A phenylalanine on a helix of the target, heme exporter protein A from Gammaproteobacteria, was the landmark of this binding site. Around it lay a largely hydrophobic surface bordered by charged side chains. The binder was a 118-residue nanobody. All structures and binding outcomes described here were computed, and none was measured.

Target sequence: MPAPLQQAPLLQASQLYCERDERVLFARLDFTLHSGELVQVEGPNGAGKTTLMRSLTGLNQYFEGEVRWRGYSLAQDTTAFHAETLALGHHSGIKLPLTPTENLRWIAAARGISLHDLDARIAFSLDAVGLSGFEHQPAHTLSAGQKRRITLARLFLEPATLWVLDEPFSAIDKAGVAALEGLLGDHIQRGGAALVVTHHDLRLARPHHRLLLGQGRRGEWQWQEAVAA

Starting nanobody: EVQLVESGGGLVQAGGSLRLSCAASGSTGISAVRRWYRQAPGKQRELVASISYFGVTDYVDSVKGRFTISRDNAENTLYLQMNSLKPEDTAVYYCWDASWDFSVRSYWGQGTQVTVSS

Here is the predicted structure of the unmutated complex.
Amino acid sequence: MPAPLQQAPLLQASQLYCERDERVLFARLDFTLHSGELVQVEGPNGAGKTTLMRSLTGLNQYFEGEVRWRGYSLAQDTTAFHAETLALGHHSGIKLPLTPTENLRWIAAARGISLHDLDARIAFSLDAVGLSGFEHQPAHTLSAGQKRRITLARLFLEPATLWVLDEPFSAIDKAGVAALEGLLGDHIQRGGAALVVTHHDLRLARPHHRLLLGQGRRGEWQWQEAVAA
Amino acid sequence: EVQLVESGGGLVQAGGSLRLSCAASGSTGISAVRRWYRQAPGKQRELVASISYFGVTDYVDSVKGRFTISRDNAENTLYLQMNSLKPEDTAVYYCWDASWDFSVRSYWGQGTQVTVSS
């Protein structure tokens, strides 16, 4: 049983190709992500990092190639993928007239999250990100860092196997960076997986893969396999 | 089930320093908030300091500027650095944790004695 001794992959990207405004962002892009693995996505601004993340999560459909979740093509059915995936985009996506509690309750409803103790979980999530005492005032009254923490509270609220995080370290202080690194490490150790767009030098207990975009004008990319630190 | 074990208490002269530690074990969940409480003889247990998972801190007024709470999420350990200690800081200090396991739960340590002599 030589070839299939490892776990089956969670996410498979095969022969991805995407161009925008006559610039090839990535071409013939292949990678596989297994349980317990993290991929750090890097590259210069404009290299297609956000486009790749949107292509992988179904928010961009203008690409060639195939994405599979647990062996099943996302072109046919995305239900299981979306149920197991938490995607946090570059922008917060919060509704400024709503309180942090109302934002998380709305997101839980929109995501179809059915927790019998939802309100307790929301309070727990807001406590974790340091928003205790701010749960019930409109988001527009909060600092930029506090608003960012509403978005990050979703990591404590929503069960997910795959985390897709676009620049999650922006606008947070050193303590928050260390906490998020610890949270990522914990997620991976429990068998989760992550795709993270960041230039931050991730300090994780386990080694992680790196995907470098923008390695040439023809959509060249480089994969750097995880190595023990 | 989380178990919390405090250490680092003892006898110290006024103006001195102590560093309390609280080690957490048995948890597979992530701690949202950790706190130090204290209870002096004949008094109610009072909050001393709290710290969120993301490092946001809060302190009771009587210890601001003298005590510093910190946490190491990787080692699952909570700290309280107590400087410029006063006799009124004499109390049993308790570690407290709110963690997610299958539901949101809170846990208490058994406490460690701090005694500040004049």

Numbering ran sequentially along each chain and followed no antibody scheme. In the starting model, that phenylalanine, target Phe124, met the binder's Ala32 from CDR1 and Trp100 and Val104 from CDR3. In CDR2, Tyr53 and Phe54 formed main-chain hydrogen bonds with target Ala128 and laid their rings against the surface around target Phe156 and Ala179. Each round mutated the best design so far, called the baseline, and was judged against it.

## Round 1: positions 53 and 103

The p.Tyr53Lys + p.Ser103Lys variant showed reduced predicted binding to the target. Binder Tyr53 had rested against target Ala128, Phe156, Ala179 and Leu183, whereas Ser103 in CDR3 only grazed target Asp117. The variant could not be placed reliably. Putting a charge on a hydrophobic surface was a plausible cause, although the mutations were not separated. Neither was kept.

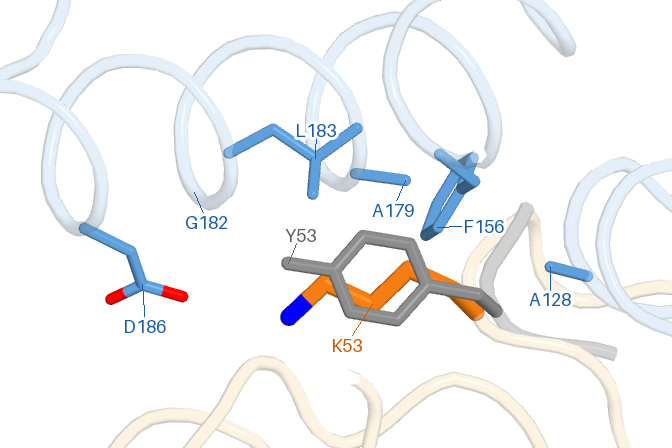
Close-up of p.Tyr53Lys with target Ala128, Phe156, Ala179 and Leu183, showing the old side chain in gray, the new one in orange and target residues in blue. Only one of the repeated predictions is pictured each time, with dashes for its possible hydrogen bonds; some don't hold up in repeat predictions, and the text doesn't count them.

## Round 2: position 104

Carrying p.Val104Ile, the binder formed a modelled interaction that roughly matched that of the baseline. The larger CDR3 side chain kept target Phe124 and also reached Ala120 and Arg121. Elsewhere, binder Ile30 lost its packing against target Phe156 and Leu183, and binder Tyr53 lost its hydrogen bond to the Leu183 backbone. Gains and losses may have cancelled, and the baseline stood.

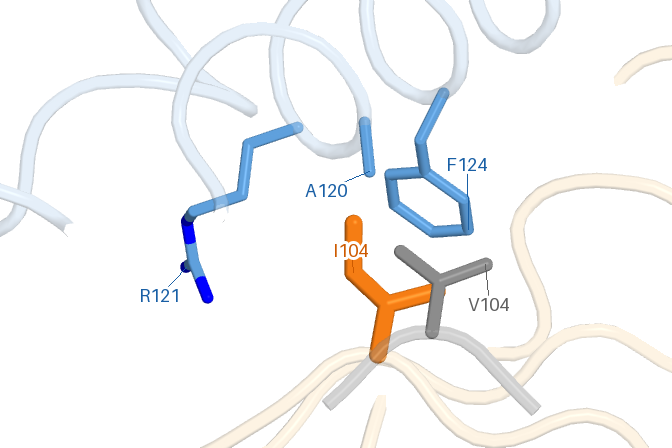
The p.Val104Ile mutation beside target Ala120, Arg121 and Phe124.

## Round 3: position 54

What p.Phe54Arg did to predicted binding was reduce it sharply. The CDR2 phenylalanine had nestled among target Val129, Arg149, Leu152, Phe156, Gly176 and Ala179. With arginine, no dependable binding arrangement emerged. This mostly nonpolar pocket probably could not accommodate a charge, particularly beside the target's own Arg149. The mutation was discarded.

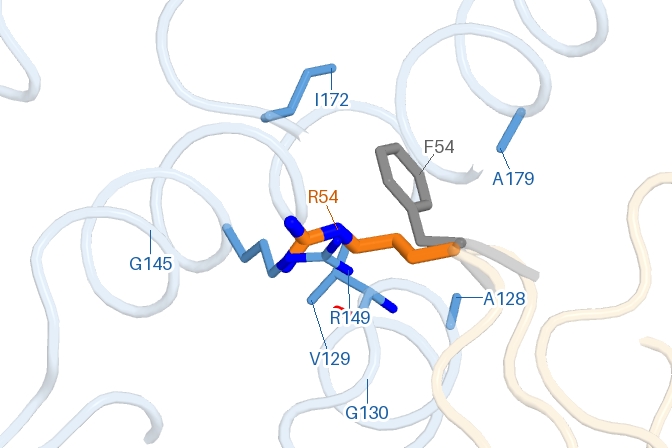
The p.Phe54Arg variant laid onto the earlier design's pose, with target Val129, Arg149 and Ala179.

## Round 4: position 53

In silico, p.Tyr53Ser was expected to lower affinity for the target. Serine was too short to replace a ring spanning target Ala128, Phe156, Ala179 and Leu183, and the binder's position became uncertain. Together with round 1, this suggested that the tyrosine's broad nonpolar face mattered. Tyrosine stayed.

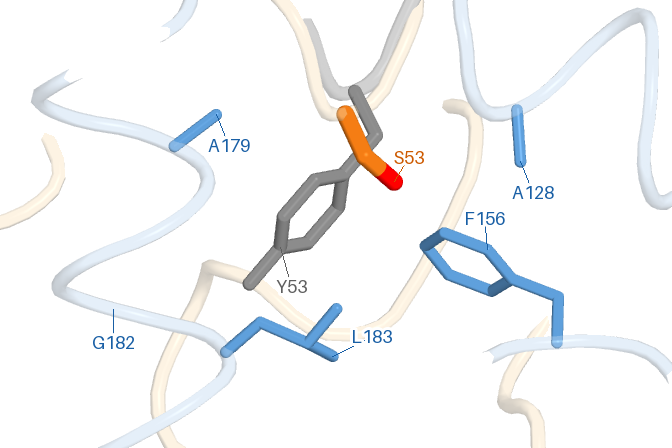
The p.Tyr53Ser mutation with target Ala128, Phe156, Ala179 and Leu183.

## Round 5: positions 30 and 55

Here p.Ile30Arg + p.Gly55Met was examined, and computed binding was enhanced by it. In CDR1, Ile30 had touched target Phe156 and Leu183. Arginine instead hydrogen-bonded to target His187 and lay against Arg190, despite their like charges. In CDR2, Gly55 had made no consistent contact, while methionine reached target Ala175. Binder Val104 also gained target Arg121. Wider coverage of the site may have helped, but neither mutation could be credited alone. Both entered the baseline.

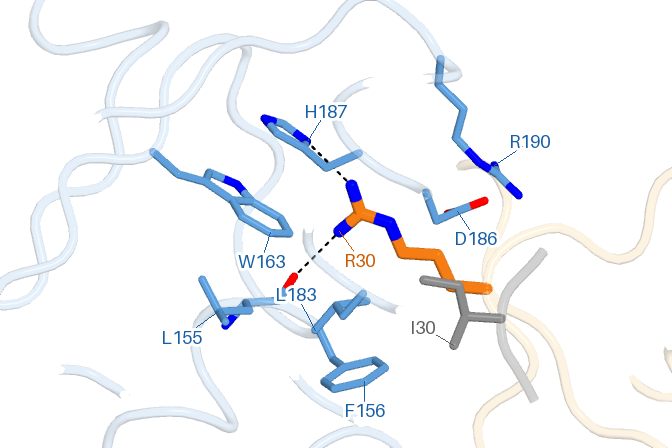
The p.Ile30Arg mutation with target Phe156, Leu183, Asp186, His187 and Arg190.

## Round 6: position 35

Here p.Arg35Phe lowered predicted binding. Arg35 in CDR1 had formed a salt bridge with target Asp127, which phenylalanine scarcely reached. Binder Arg34 took up a bridge to that aspartate, and binder Phe102 gained the contacts with target Arg121 and Phe124 that binder Val104 lost. Binder Val33 also left Asp127. The rearrangement apparently did not make up for the original charge pair and packing, and the mutation was dropped.

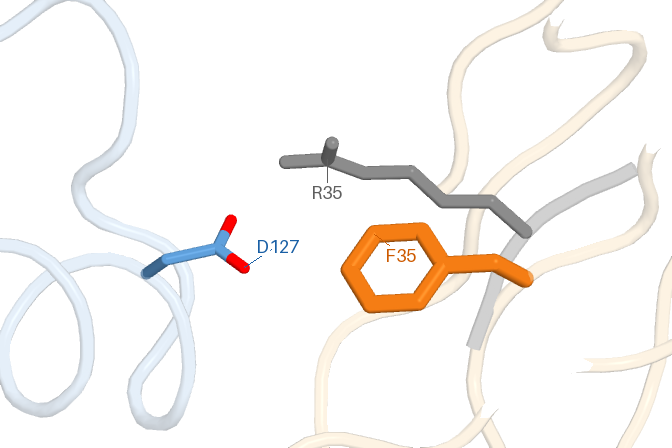
The p.Arg35Phe mutation beside target Asp127.

## Round 7: position 102

The p.Phe102Gly variant showed improved binding in the prediction. Neither residue at this CDR3 position touched the target consistently, and binder Ala98 lost its packing against target Phe124, so the contacts did not explain the gain. Glycine might have let the loop adopt a more suitable shape. The mutation was carried forward.

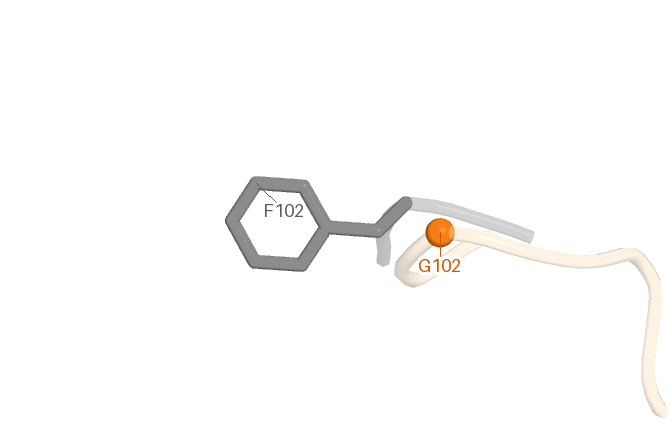
The p.Phe102Gly mutation, with no target residue near enough to be drawn.

## Round 8: positions 54 and 99

Carrying p.Phe54Tyr + p.Ser99Gly, the binder was predicted to interact far more weakly than the baseline. Binder Phe54 had been surrounded by target Val129, Leu152, Phe156, Gly176, Ala179 and Leu180, while Ser99 in CDR3 just brushed target Phe124. The variant had no trustworthy placement. Burying a hydroxyl could have been costly, as could loosening CDR3 with another glycine. Both mutations were set aside.

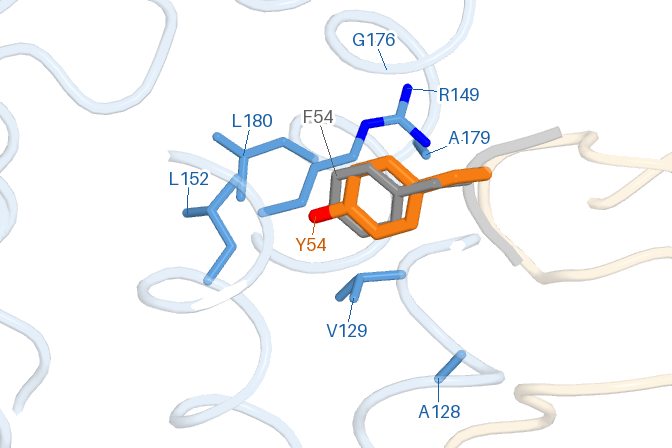
The p.Phe54Tyr mutation with target Val129, Arg149, Leu152, Ala179 and Leu180.

## Round 9: positions 54 and 98

What p.Phe54Leu + p.Ala98His did to modelled binding was improve it. Binder Leu54 retained the main-chain hydrogen bond to target Ala128 and contact with Val129, Ala179 and Leu180, giving up Leu152, Phe156 and Gly176. In CDR3, Ala98 had hardly reached target Phe124, whereas histidine leaned against it and hydrogen-bonded to target Asp127. Target Ala179 also passed from binder Tyr53 to Met55.

The histidine's mix of ring packing and polar bonding offered a reasonable explanation, though its effect was not isolated. The pair joined the baseline.

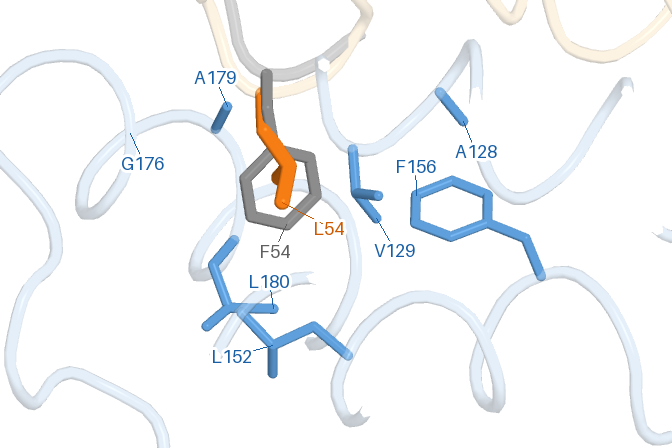
The p.Phe54Leu mutation with target Ala128, Val129, Phe156, Ala179 and Leu180.

## Round 10: positions 33 and 54

In silico, p.Val33Leu + p.Leu54Thr was expected to leave affinity about the same. In CDR1, leucine touched target Asp127 as valine had. Binder Thr54 gave up target Ala179 and Leu180, but met Val129 and Phe156 and hydrogen-bonded to Arg149 and the backbone of Ala128 and Val129. Those bonds may have helped a small polar residue fit the pocket, or the two mutations may have offset each other. The baseline was unchanged.

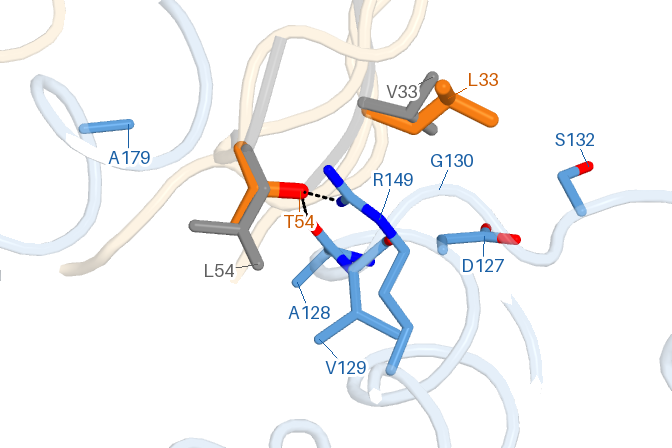
The p.Val33Leu + p.Leu54Thr mutations with target Asp127, Ala128, Val129 and Arg149.

## Round 11: position 100

Here p.Trp100Asn was examined, and predicted binding was enhanced by it. The CDR3 tryptophan had lain against target Arg121 and Phe124, while asparagine kept only Phe124. No new contact accounted for the improvement, though the bulky ring may have been awkward for the loop to accommodate. Asparagine was adopted.

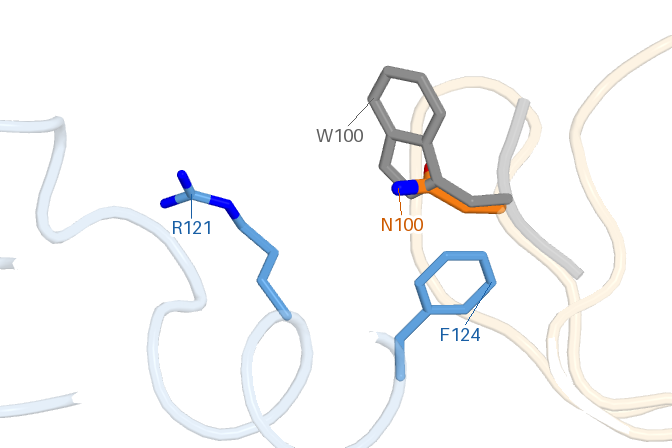
The p.Trp100Asn mutation beside target Arg121 and Phe124.

## Round 12: position 54

Here p.Leu54Asp lowered computed binding greatly. In this baseline, binder Leu54 had sat against target Val129, Phe156, Ala179 and Leu180. The variant docked differently, with Asp54 forming a salt bridge to target Arg206, outside the original site. As with arginine in round 3, the likely difficulty was the cost of stripping water from a charged group in a nonpolar pocket. Leucine remained.

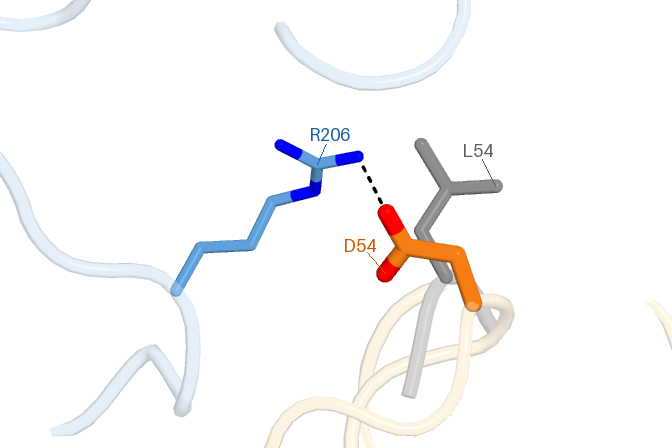
The p.Leu54Asp mutation beside target Arg206, with the old binder laid onto the new pose.

## Round 13: positions 32 and 104

The p.Ala32Met + p.Val104Leu variant showed greatly reduced predicted binding. Ala32 in CDR1 had fitted against target Phe124, Asp127 and Ala128, and methionine exchanged Asp127 for Phe156. In CDR3, Leu104 kept target Arg121 and Phe124 but lost Ala120.

Binder His98 lost its hydrogen bond to target Asp127, binder Arg30 traded contact with target Phe156 for a salt bridge to Asp186, and binder Ser52 gained target Ala128. These shifts suggested crowding by methionine, although leucine could have contributed. Neither was retained.

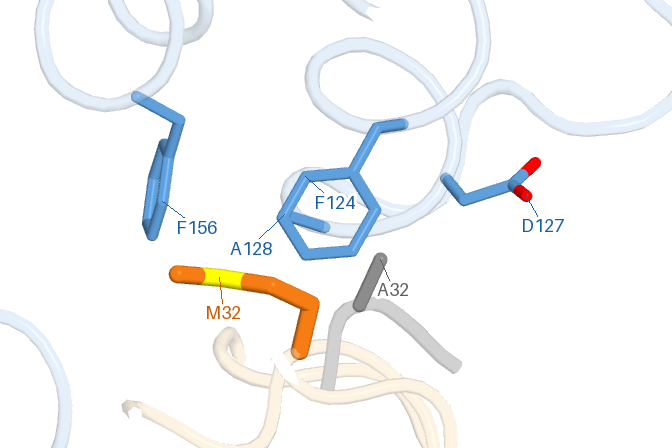
The p.Ala32Met mutation with target Phe124, Asp127, Ala128 and Phe156.

## Round 14: position 104

Carrying p.Val104Ile, the binder formed a predicted interaction about as strong as that of the baseline. Binder Val104 by now reached target Ala120, Arg121 and Phe124, and isoleucine touched the same residues. As in round 2, the extra carbon seemed to offer no net benefit, and valine stayed.

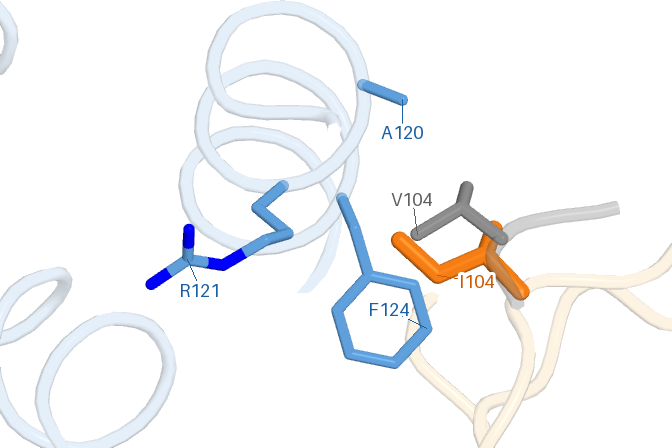
The p.Val104Ile mutation with target Ala120, Arg121 and Phe124.

## Round 15: position 33

What p.Val33Leu alone did to computed binding was improve it. Both CDR1 side chains rested on target Asp127, so the contacts gave no clear reason, although leucine's longer reach may have made a closer fit. In round 10, binder Thr54 might have masked this benefit, but that baseline also differed at position 100. This time leucine was kept.

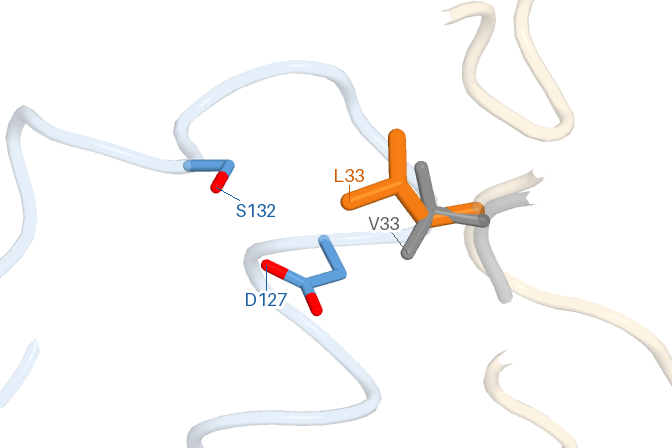
The p.Val33Leu mutation beside target Asp127 and Ser132.

## Round 16: position 32

In silico, p.Ala32Leu was expected to lower affinity substantially. Leucine kept the alanine's contacts with target Phe124 and Ala128 but lost Asp127. Because this lone mutation preserved nonpolar character, it pointed to size as the problem and supported the idea of crowding in round 13. Alanine was retained.

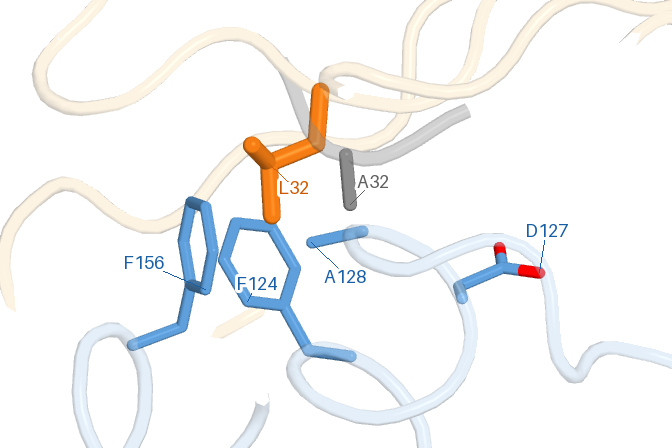
The p.Ala32Leu mutation with target Phe124, Asp127, Ala128 and Phe156.

## Round 17: positions 32 and 52

Here p.Ala32Asp + p.Ser52Arg was examined, and modelled binding was severely diminished by it. Binder Ala32 had tucked against target Phe124, Asp127 and Ala128, while Ser52 in CDR2 skimmed the target from Asp127 to Gly130. The variant yielded no convincing complex. Aspartate may have been repelled by target Asp127, and arginine may have lacked room. Neither was carried forward.

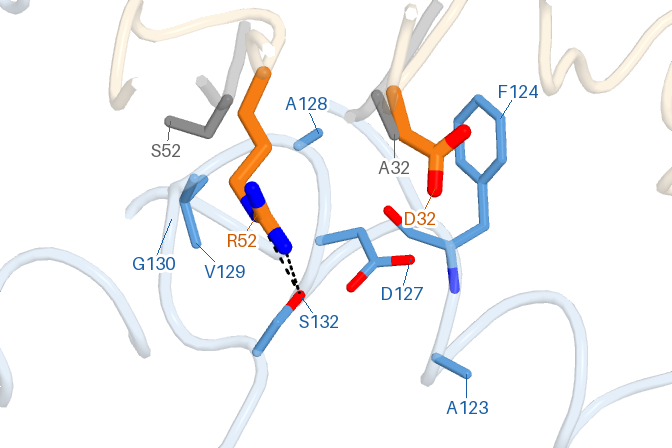
The p.Ala32Asp + p.Ser52Arg mutations with target Phe124, Asp127, Ala128, Val129 and Gly130.

## The resulting design and the target's preferences

The best design was that of round 15, carrying p.Ile30Arg + p.Val33Leu + p.Phe54Leu + p.Gly55Met + p.Ala98His + p.Trp100Asn + p.Phe102Gly. Its predicted binding was far better than that of the starting nanobody, and its interface was modelled with confidence.

Final nanobody: EVQLVESGGGLVQAGGSLRLSCAASGSTGRSALRRWYRQAPGKQRELVASISYLMVTDYVDSVKGRFTISRDNAENTLYLQMNSLKPEDTAVYYCWDHSNDGSVRSYWGQGTQVTVSS

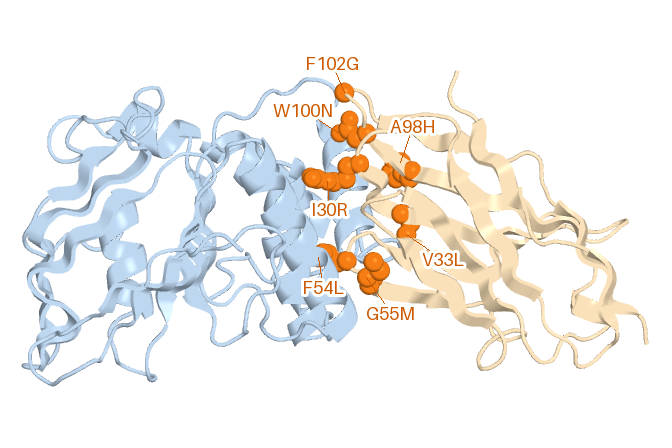
The whole final complex, with the target in pale blue, the binder in pale orange and side chains that differ from the start as orange spheres.

In CDR2, the predictions favored main-chain hydrogen bonds to target Ala128, flanked by hydrophobic packing. Binder Tyr53 covered target Phe156 and Leu183, binder Leu54 sat among target Val129, Ala179 and Leu180, and binder Met55 extended to target Ala175.

Around target Phe124 and Asp127, they favored a binder with a small alanine at 32, leucine at 33, a salt-bridging arginine at 35 and valine or isoleucine at 104. Asparagine at 100 and glycine at 102 were preferred to large aromatic rings. Binder His98 hydrogen-bonded to target Asp127, and binder Arg30 ended up lying along target Phe124, Phe156 and Leu183 while pairing with Asp186, although each was introduced only alongside another mutation.

The changes to avoid, according to the predictions, were a charge of either sign at binder position 54, loss of the ring at 53, loss of the arginine at 35 and added bulk at 32.